# Designing a minibinder for a SnoaL-like domain-containing protein from leotiomyceta

Target sequence: MHRFLIISLISIMSSYASEYPVGDKFDPEYKAFFEQFYETSDTPSAHEKYSNQFTQDATLIMASKKAHGREEILSLRKGMWEKVNSRKHTAVKIYPFGSDSDEAMLYGKVEYRLKDGREATVDWAARAHLVKQDGAVMMDFYQVYLDTAAQNPSK

Starting binder: QSQESLREEIEQLENQAEAQFEKVMEALQRRQQASEEVEENGDMSDDEKDAIMAEAQREVEEAIDEFERIMAALREARRRAAQ

Structure prediction before any mutation:
């Protein structure tokens, strides 16, 4: 009975919520955007939805790779999934900054299960600039660094 | 402490946070480079690989820790300015 309740609570509380600094006044739409962004990011089939979370001319920098515009972002996004079976981002903390509170620094972890059965957890850090365009929040700049070596754990 | 002095402190902390986050990114880049070098070198022992990767990991963790210290100071300064 108690094991059953714990499993149910974990399932209900499984979300993309993040910690923000106490007393911060970050726009709730921006908070919701990041939750939706990482949920979309971790959905293998959501390639177009992922690229549409960026503006038409957005810059995405992923470690040493750079994509400019939605077409290049879509291509980079598809490549991310070639060796990955599933992944789960946790944006542990999000730090709004900038005078208009439209920039954020983020850090967190991502859990991978590779198609060959290996598992890894990778630390990452990111910087984002947010805009509101046509009634939606998007990014016109996203730069993320992560350690790709952790995808090849010792075991 | 005057409001003008607090605004200056906040601006300085914001600049420090941006600079330190660039150092976090640089540390992650060095860890990625170390990972690639370890994978390329077939003559390297497992102990040597582990030592290199442990040092790179420590550098990332230290950079993140310093970033978090700066952000805590920024939150405190913003809290004082809002009083």
């Amino acid at each position: 009975m108690h094991r059953f309740l714990i499993i149910s609570l974990i399932s209900i509380m499984s979300s993309y919520a993040s910690e923000y600094p106490v007393g911060d006044k970050f726009d709730p739409e921006y908070k919701a955007f990041f939750e939706q962004f990482y949920e979309t990011s971790d959905t293998p089939s959501a390639h177009e939805k992922y690229s549409n979370q960026f503006t038409q001319d957005a810059t995405l920098i992923m470690a040493s790779k750079k994509a400019h515009g939605r077409e290049e972002i879509l291509s980079l996004r598809k490549g991310m999934w070639e060796k990955v079976n599933s992944r789960k981002h946790t944006a542990v903390k999000i730090y709004p900054f900038g005078s208009d509170s439209d920039e954020a620094m983020l850090y967190g972890k991502v859990e991978y299960r590779l198609k060959d059965g290996r598992e890894a957890t990778v630390d990452w850090a990111a910087r984002a600039h947010l805009v509101k365009q046509d009634g939606a929040v998007m990014m016109d700049f996203y730069q993320v660094y992560l350690d790709t070596a952790a995808q090849n754990p010792s075991k | 402490q005057s409001q003008e002095s607090l605004r200056e402190e906040i601006e300085q902390l914001e600049n420090q946070a941006e600079a330190q986050f660039e150092k976090v990114m640089e540390a992650l880049q060095r860890r990625q480079q170390a990972s690639e070098e370890v994978e390329e070198n077939g003559d390297m022992s497992d102990d040597e690989k582990d030592a290199i990767m442990a040092e790179a990991q420590r550098e990332v963790e230290e950079a993140i820790d310093e970033f978090e210290r700066i952000m805590a100071a920024l939150r405190e300064a913003r809290r004082r300015a809002a009083q």

Every structure and outcome here is a computer prediction, and none is a laboratory measurement.

## Step 1: A17F and E39K

Q: Do A17F and E39K together make a predicted stronger binder, a weaker one, or no difference?

A: A weaker one. In the binder's first helix, Ala17 only grazes target Met105, and Glu39 only grazes target Asn152. With a bulky ring at 17 and a reversed charge at 39, the variant cannot be placed with confidence. Neither change can be blamed alone.

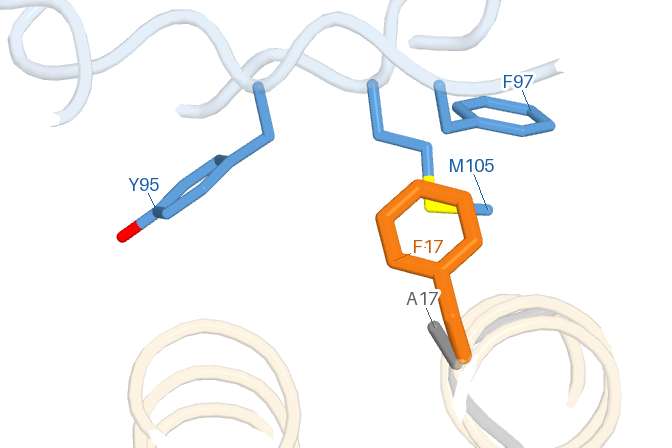
A17F overlaid on the earlier pose near Tyr95, Phe97 and Met105, with the old side chain gray, the new one orange and target residues blue. Dashes in these pictures mark polar contacts in a single prediction; the text goes by what most predictions agree on, which may be fewer bonds.

## Step 2: E18A

Q: What verdict would you give E18A?

A: Unfavourable; predicted binding goes down. Binder Glu18, in the first helix, rests on target Phe97 and Met105 and forms a salt bridge with Arg127, though it lies near the like-charged Glu103. Alanine yields no reliable pose, perhaps because it offers Arg127 no polar partner.

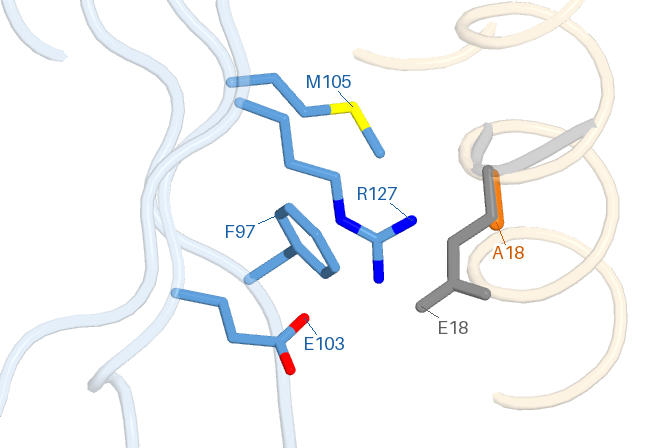
E18A overlaid on the earlier pose, near target Phe97, Glu103, Met105 and Arg127.

## Step 3: F21A

Q: Does F21A sacrifice predicted binding strength?

A: Yes, it does. From the binder's first helix, Phe21 lies across the target's strands at Met105, Ala125, Ala126 and Arg127. With alanine the binder's position becomes uncertain, probably because a methyl group cannot cover the surface that the ring buries.

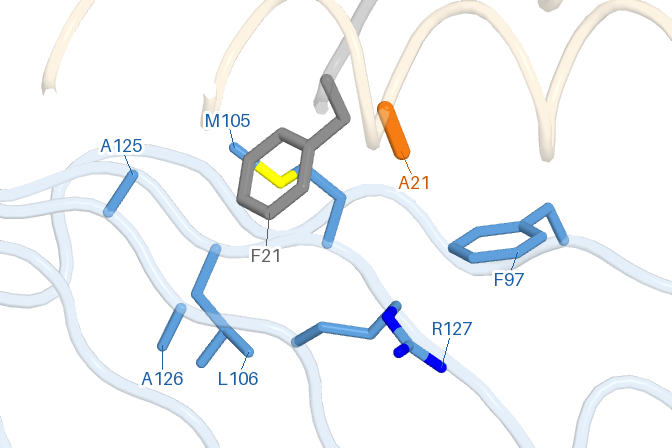
F21A with target Met105, Ala125, Ala126 and Arg127.

## Step 4: E68W

Q: Is predicted binding preserved in the E68W variant?

A: No, it is reduced. Glu68, in the binder's second helix, hydrogen-bonds to target Tyr107. Tryptophan replaces the carboxylate with a large ring system, which may suit this polar spot poorly. No dependable complex emerges to test that explanation.

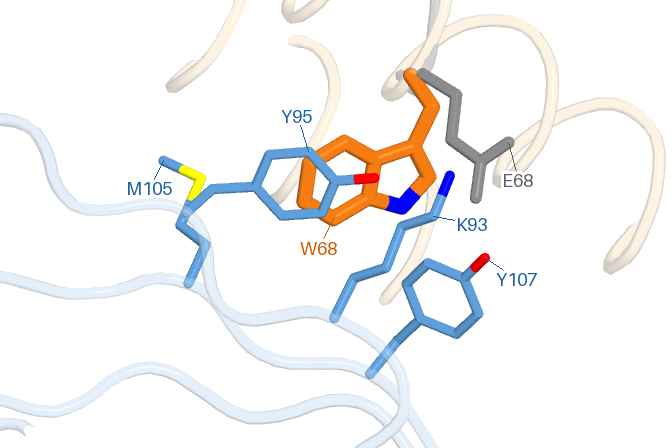
E68W overlaid on the earlier pose, near target Lys93, Tyr95 and Tyr107.

## Step 5: R31K

Q: If I introduce R31K, does predicted binding go down?

A: No, it goes up. Arg31, in the binder's first helix, forms a salt bridge with target Asp147, whereas Lys31 pairs with Asp123. Binder Glu14 gains contact with target Phe97, binder Gln32 gains a hydrogen bond to target Thr148, and binder Glu18 shifts its packing from target Met105 to Arg127. Keeping the charge while switching partners may let the helix settle better. This variant becomes the incumbent, the best design so far.

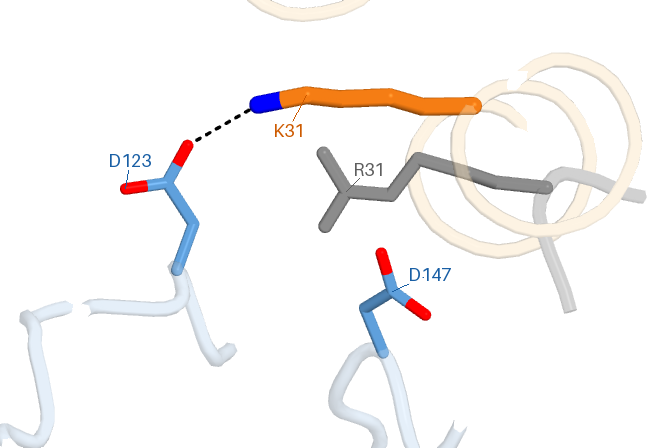
R31K with target Asp123 and Asp147.

## Step 6: E39Y

Q: Which bin fits E39Y: stronger, weaker or unchanged?

A: Essentially unchanged, by prediction. Binder Glu39, in the first helix, just brushes target Lys155 in the incumbent, and tyrosine finds no lasting partner. The position appears too peripheral for a ring to help. The incumbent stays.

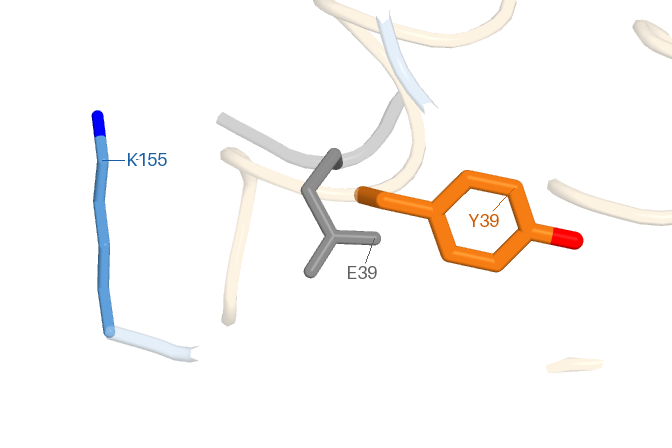
E39Y with target Lys155.

## Step 7: E14M and F21L

Q: What is the verdict on E14M with F21L?

A: Very unfavourable; predicted binding falls sharply. In the binder's first helix, Glu14 touches target Phe97, and Phe21 covers target Met105, Ala125 and Ala126. Both replacements are hydrophobic, yet no trustworthy pose results. Losing the ring at 21 is a plausible cause, given step 3, but the methionine may contribute.

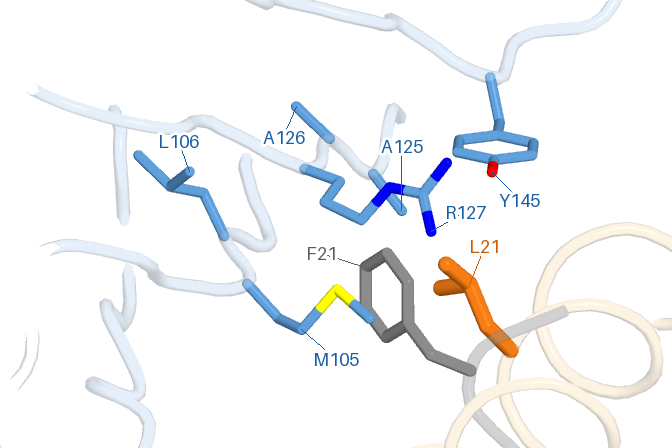
F21L with target Met105, Ala125, Ala126 and Arg127.

## Step 8: Q32L

Q: Does Q32L cost any predicted strength?

A: Yes, strength is lost. Binder Gln32, in the first helix, hydrogen-bonds to target Tyr145 and Thr148 and leans on Asp147. Leucine sits against Asp147 and Thr148 but cannot make side-chain hydrogen bonds, which suggests that this site prefers a polar group.

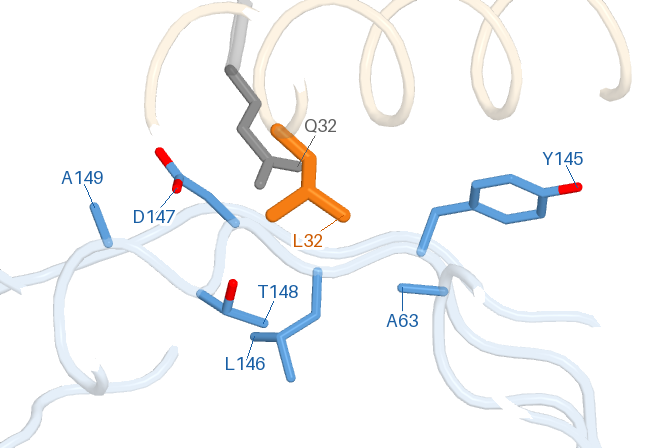
Q32L with target Tyr145, Asp147 and Thr148.

## Step 9: Q32E and E68A

Q: Does predicted binding survive Q32E with E68A?

A: It is greatly reduced, and the placement becomes unreliable. Glutamate puts a negative charge where binder Gln32 meets target Asp147. Alanine removes binder Glu68's links, which in the incumbent are a salt bridge to target Lys93 and a hydrogen bond and packing with Tyr95. Charge repulsion, lost contacts or both could be responsible.

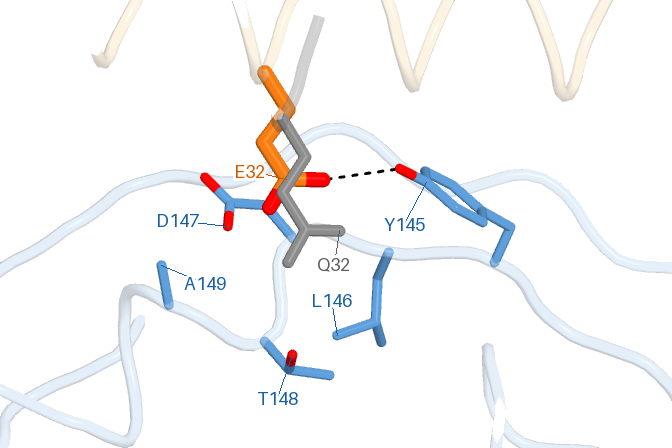
Q32E with target Tyr145, Asp147 and Thr148.

## Step 10: A17L and F67M

Q: If I introduce A17L and F67M, does predicted binding drop?

A: Yes, steeply. Binder Ala17 sits against target Phe97, while Phe67, in the binder's second helix, rests on target Tyr95 and Met105. Leucine may crowd the first site, and flexible methionine may be a poor substitute for a flat ring at the second. The pose is uncertain, and the effects cannot be separated.

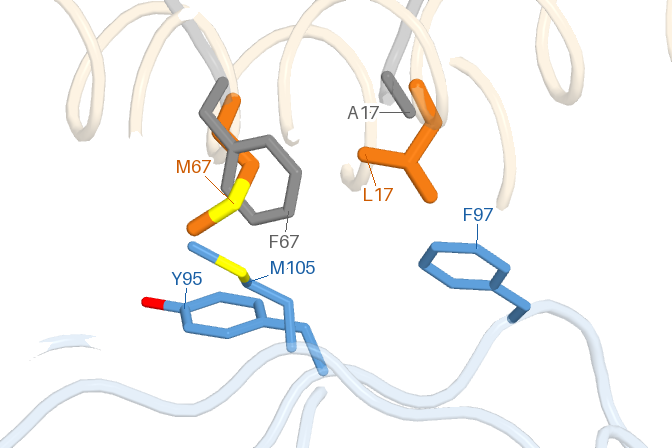
F67M and A17L with target Tyr95, Phe97 and Met105.

## Step 11: E18Q and F21L

Q: Would you sort E18Q with F21L as stronger, weaker or unchanged?

A: Much weaker in the prediction, with no well-defined complex. Glutamine stays polar but lacks the charge that binder Glu18 uses to pair with target Arg127. Leucine again removes the binder's ring from target Met105, Ala125 and Ala126. Sharing F21L with step 7 casts suspicion on that change without isolating it.

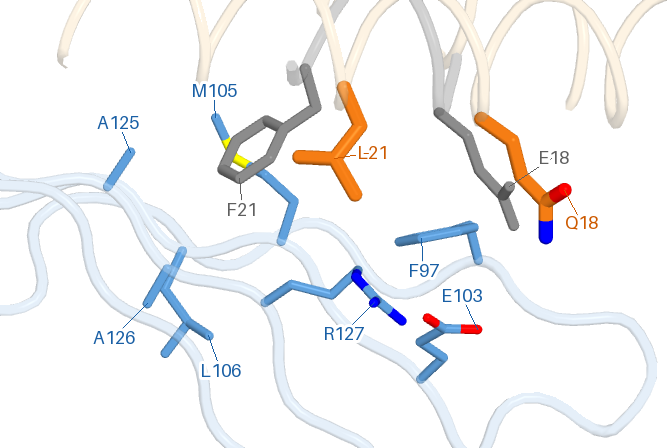
F21L and E18Q with target Phe97, Met105, Ala125 and Arg127.

## Step 12: A17M and Q32R

Q: How would you judge A17M with Q32R?

A: Strongly unfavourable for predicted binding. Methionine enlarges binder Ala17 beside target Phe97. Arginine could in principle pair with target Asp147, but it may be too long to reproduce binder Gln32's hydrogen bonds to target Tyr145 and Thr148. No credible pose shows which change matters.

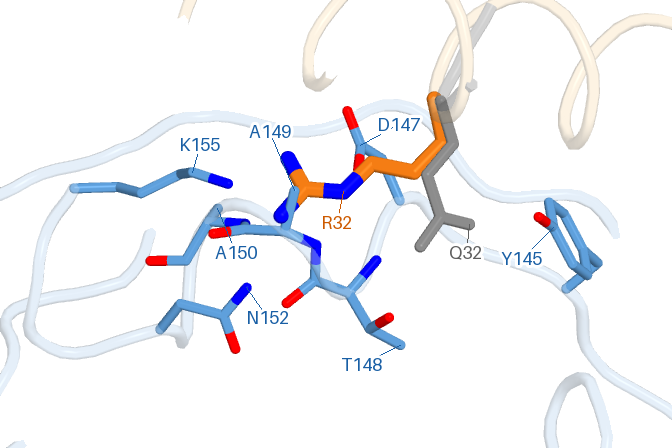
Q32R overlaid on the earlier pose, near target Tyr145, Asp147 and Thr148.

## Step 13: M71N

Q: Does M71N give up predicted binding strength?

A: Yes. Met71, in the binder's second helix, lies against target Tyr95 and Phe97, and asparagine keeps only Tyr95. Binder Glu14 and Leu74 also lose touch with target Phe97, and binder Gln32 loses its bond to target Thr148. A short polar side chain probably fills this aromatic patch poorly.

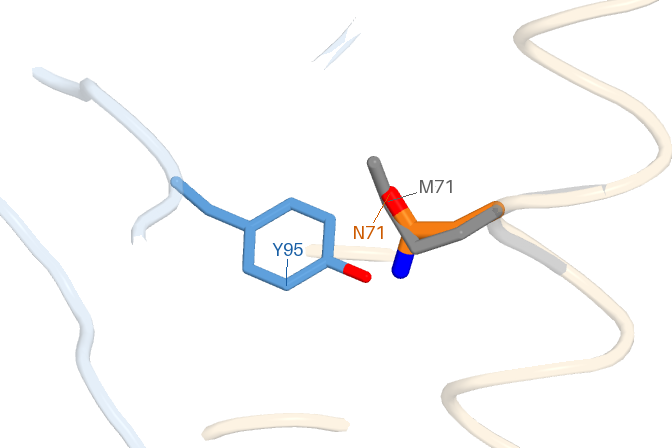
M71N near target Tyr95, with the old binder overlaid on the new pose.

## Step 14: M71Y

Q: Is predicted binding preserved with M71Y?

A: Preserved and greatly improved. Binder Tyr71 gives up methionine's contact with target Phe97 but nestles against Pro21, Tyr95 and Pro96 and hydrogen-bonds to the Pro96 backbone. A broad ring with a polar tip seems well suited to these prolines and the exposed backbone.

Binder Glu18 also regains target Met105. Binder Arg75 gains a hydrogen bond to the backbone of target Gly23, while binder Arg78 loses one to that of Gly98. The new incumbent carries R31K and M71Y.

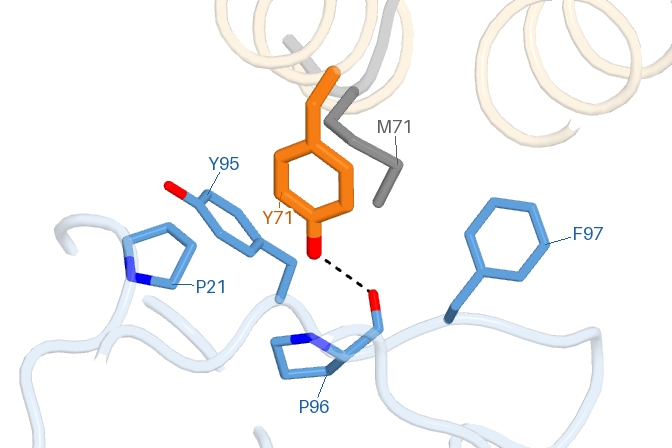
M71Y with target Pro21, Tyr95, Pro96 and Phe97.

## Step 15: E22D

Q: If I make the E22D change, does predicted binding fall?

A: No, it holds about steady. Binder Glu22, in the first helix, hardly reaches target Arg127, while aspartate forms a salt bridge with it. The contacts do not explain why this brings no clear gain. The incumbent is kept.

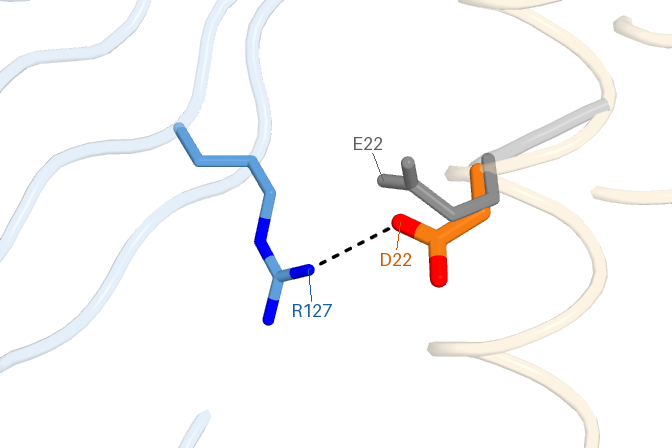
E22D with target Arg127.

## Step 16: Q32S

Q: Is Q32S predicted to be stronger, weaker or unchanged?

A: About unchanged. Serine keeps binder Gln32's hydrogen bond to target Thr148 and touches Asp147, although binder Arg75 loses its bond to the backbone of target Gly23. Compared with leucine in step 8, this suggests that hydrogen bonding matters more than size here. The incumbent retains Gln32.

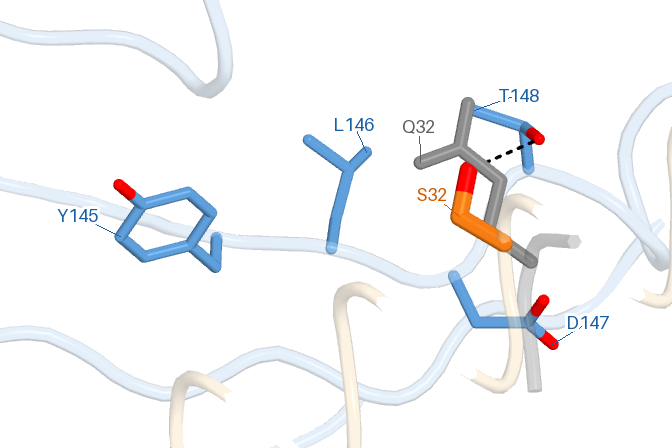
Q32S with target Tyr145, Asp147 and Thr148.

## Step 17: E18S and S35R

Q: What verdict would you give E18S with S35R?

A: Favourable; predicted binding rises. Binder Ser18 gives up glutamate's packing on target Phe97 and Met105 and replaces the salt bridge to Arg127 with a hydrogen bond. It also removes the negative charge near target Glu103. Unlike alanine in step 2, it still offers Arg127 a partner.

Further along the first helix, binder Ser35 only skims target Asp147 and Ala149. Arg35 forms a salt bridge with Asp147 and lies along Ala149 and Ala150, and binder Glu36 now touches Ala149 too. Either change could supply the gain, and both enter the incumbent.

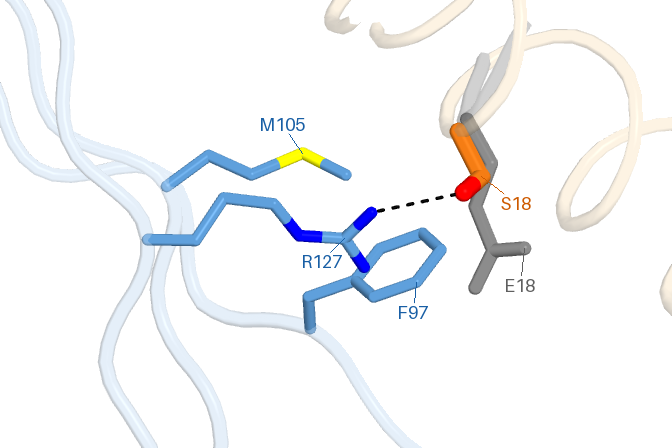
E18S with target Phe97, Met105 and Arg127.

## Step 18: F21Y and Q29Y

Q: Do F21Y and Q29Y sacrifice predicted strength?

A: Yes, they do. Binder Tyr21 keeps the contacts with target Met105, Ala125 and Arg127, loses Ala126, and adds a hydrogen bond to the Leu106 backbone. Binder Tyr29, also in the first helix, rests on target Tyr145 as glutamine does. Burying a hydroxyl at 21 may be costly, but the contacts do not settle which change hurts.

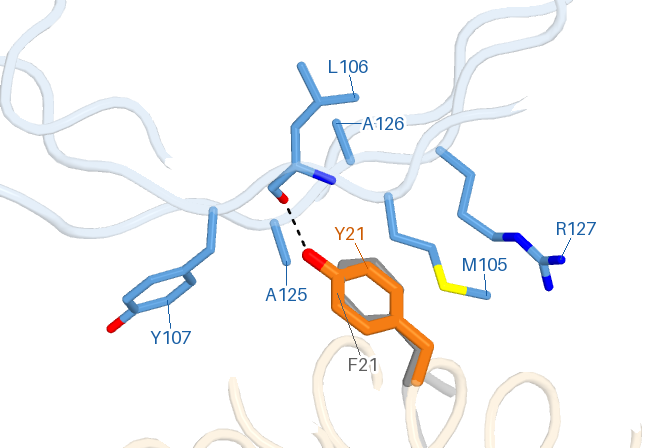
F21Y with target Met105, Leu106, Ala125, Ala126 and Arg127.

## What this target wants

The best design is the incumbent from step 17, carrying E18S, R31K, S35R and M71Y. Its modelled interface is confident, and it is predicted to bind far better than the start.

Final binder: QSQESLREEIEQLENQASAQFEKVMEALQRKQQAREEVEENGDMSDDEKDAIMAEAQREVEEAIDEFERIYAALREARRRAAQ

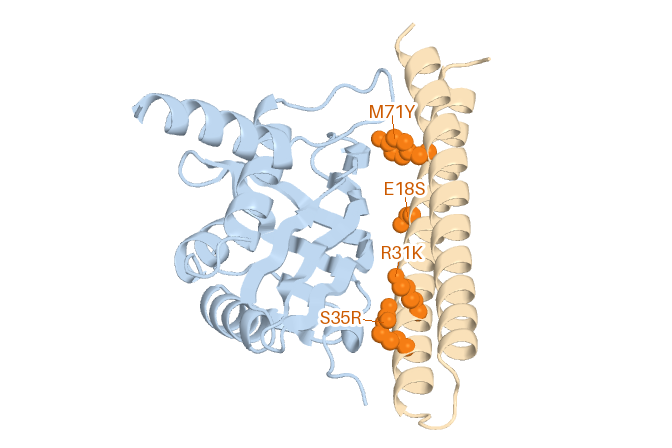
The final complex, with the target pale blue, the binder pale orange and side chains that differ from the start as orange spheres.

The predictions favor a hydrophobic core laid across the target's strands. Binder Phe21 covers target Met105 and Ala125 to Arg127, binder Met25 and Leu28 reach target Ala125 and Tyr145, and binder Phe67 meets target Tyr95 and Met105. Tyrosine at binder position 71, against target Pro21, Tyr95 and Pro96, gives the largest predicted gain from a single change.

Around that core, they favor matched polar groups. Binder Lys31 pairs with target Asp123, and binder Glu68 with target Lys93 and Tyr95. Binder position 32 suits a neutral hydrogen-bonding side chain, glutamine or serine, facing target Thr148. Binder Ser18 and Arg35, facing target Arg127 and Asp147 respectively, are supported only as a pair.

On the binder, the predictions argue against alanine at 18 or 21, leucine at 32, tryptophan at 68 and asparagine at 71. Enlarging Ala17, replacing Phe67, charging position 32 and putting leucine or tyrosine at 21 also look risky, though each is tested only alongside another change. Tyrosine at 39 and aspartate at 22 offer no clear predicted benefit.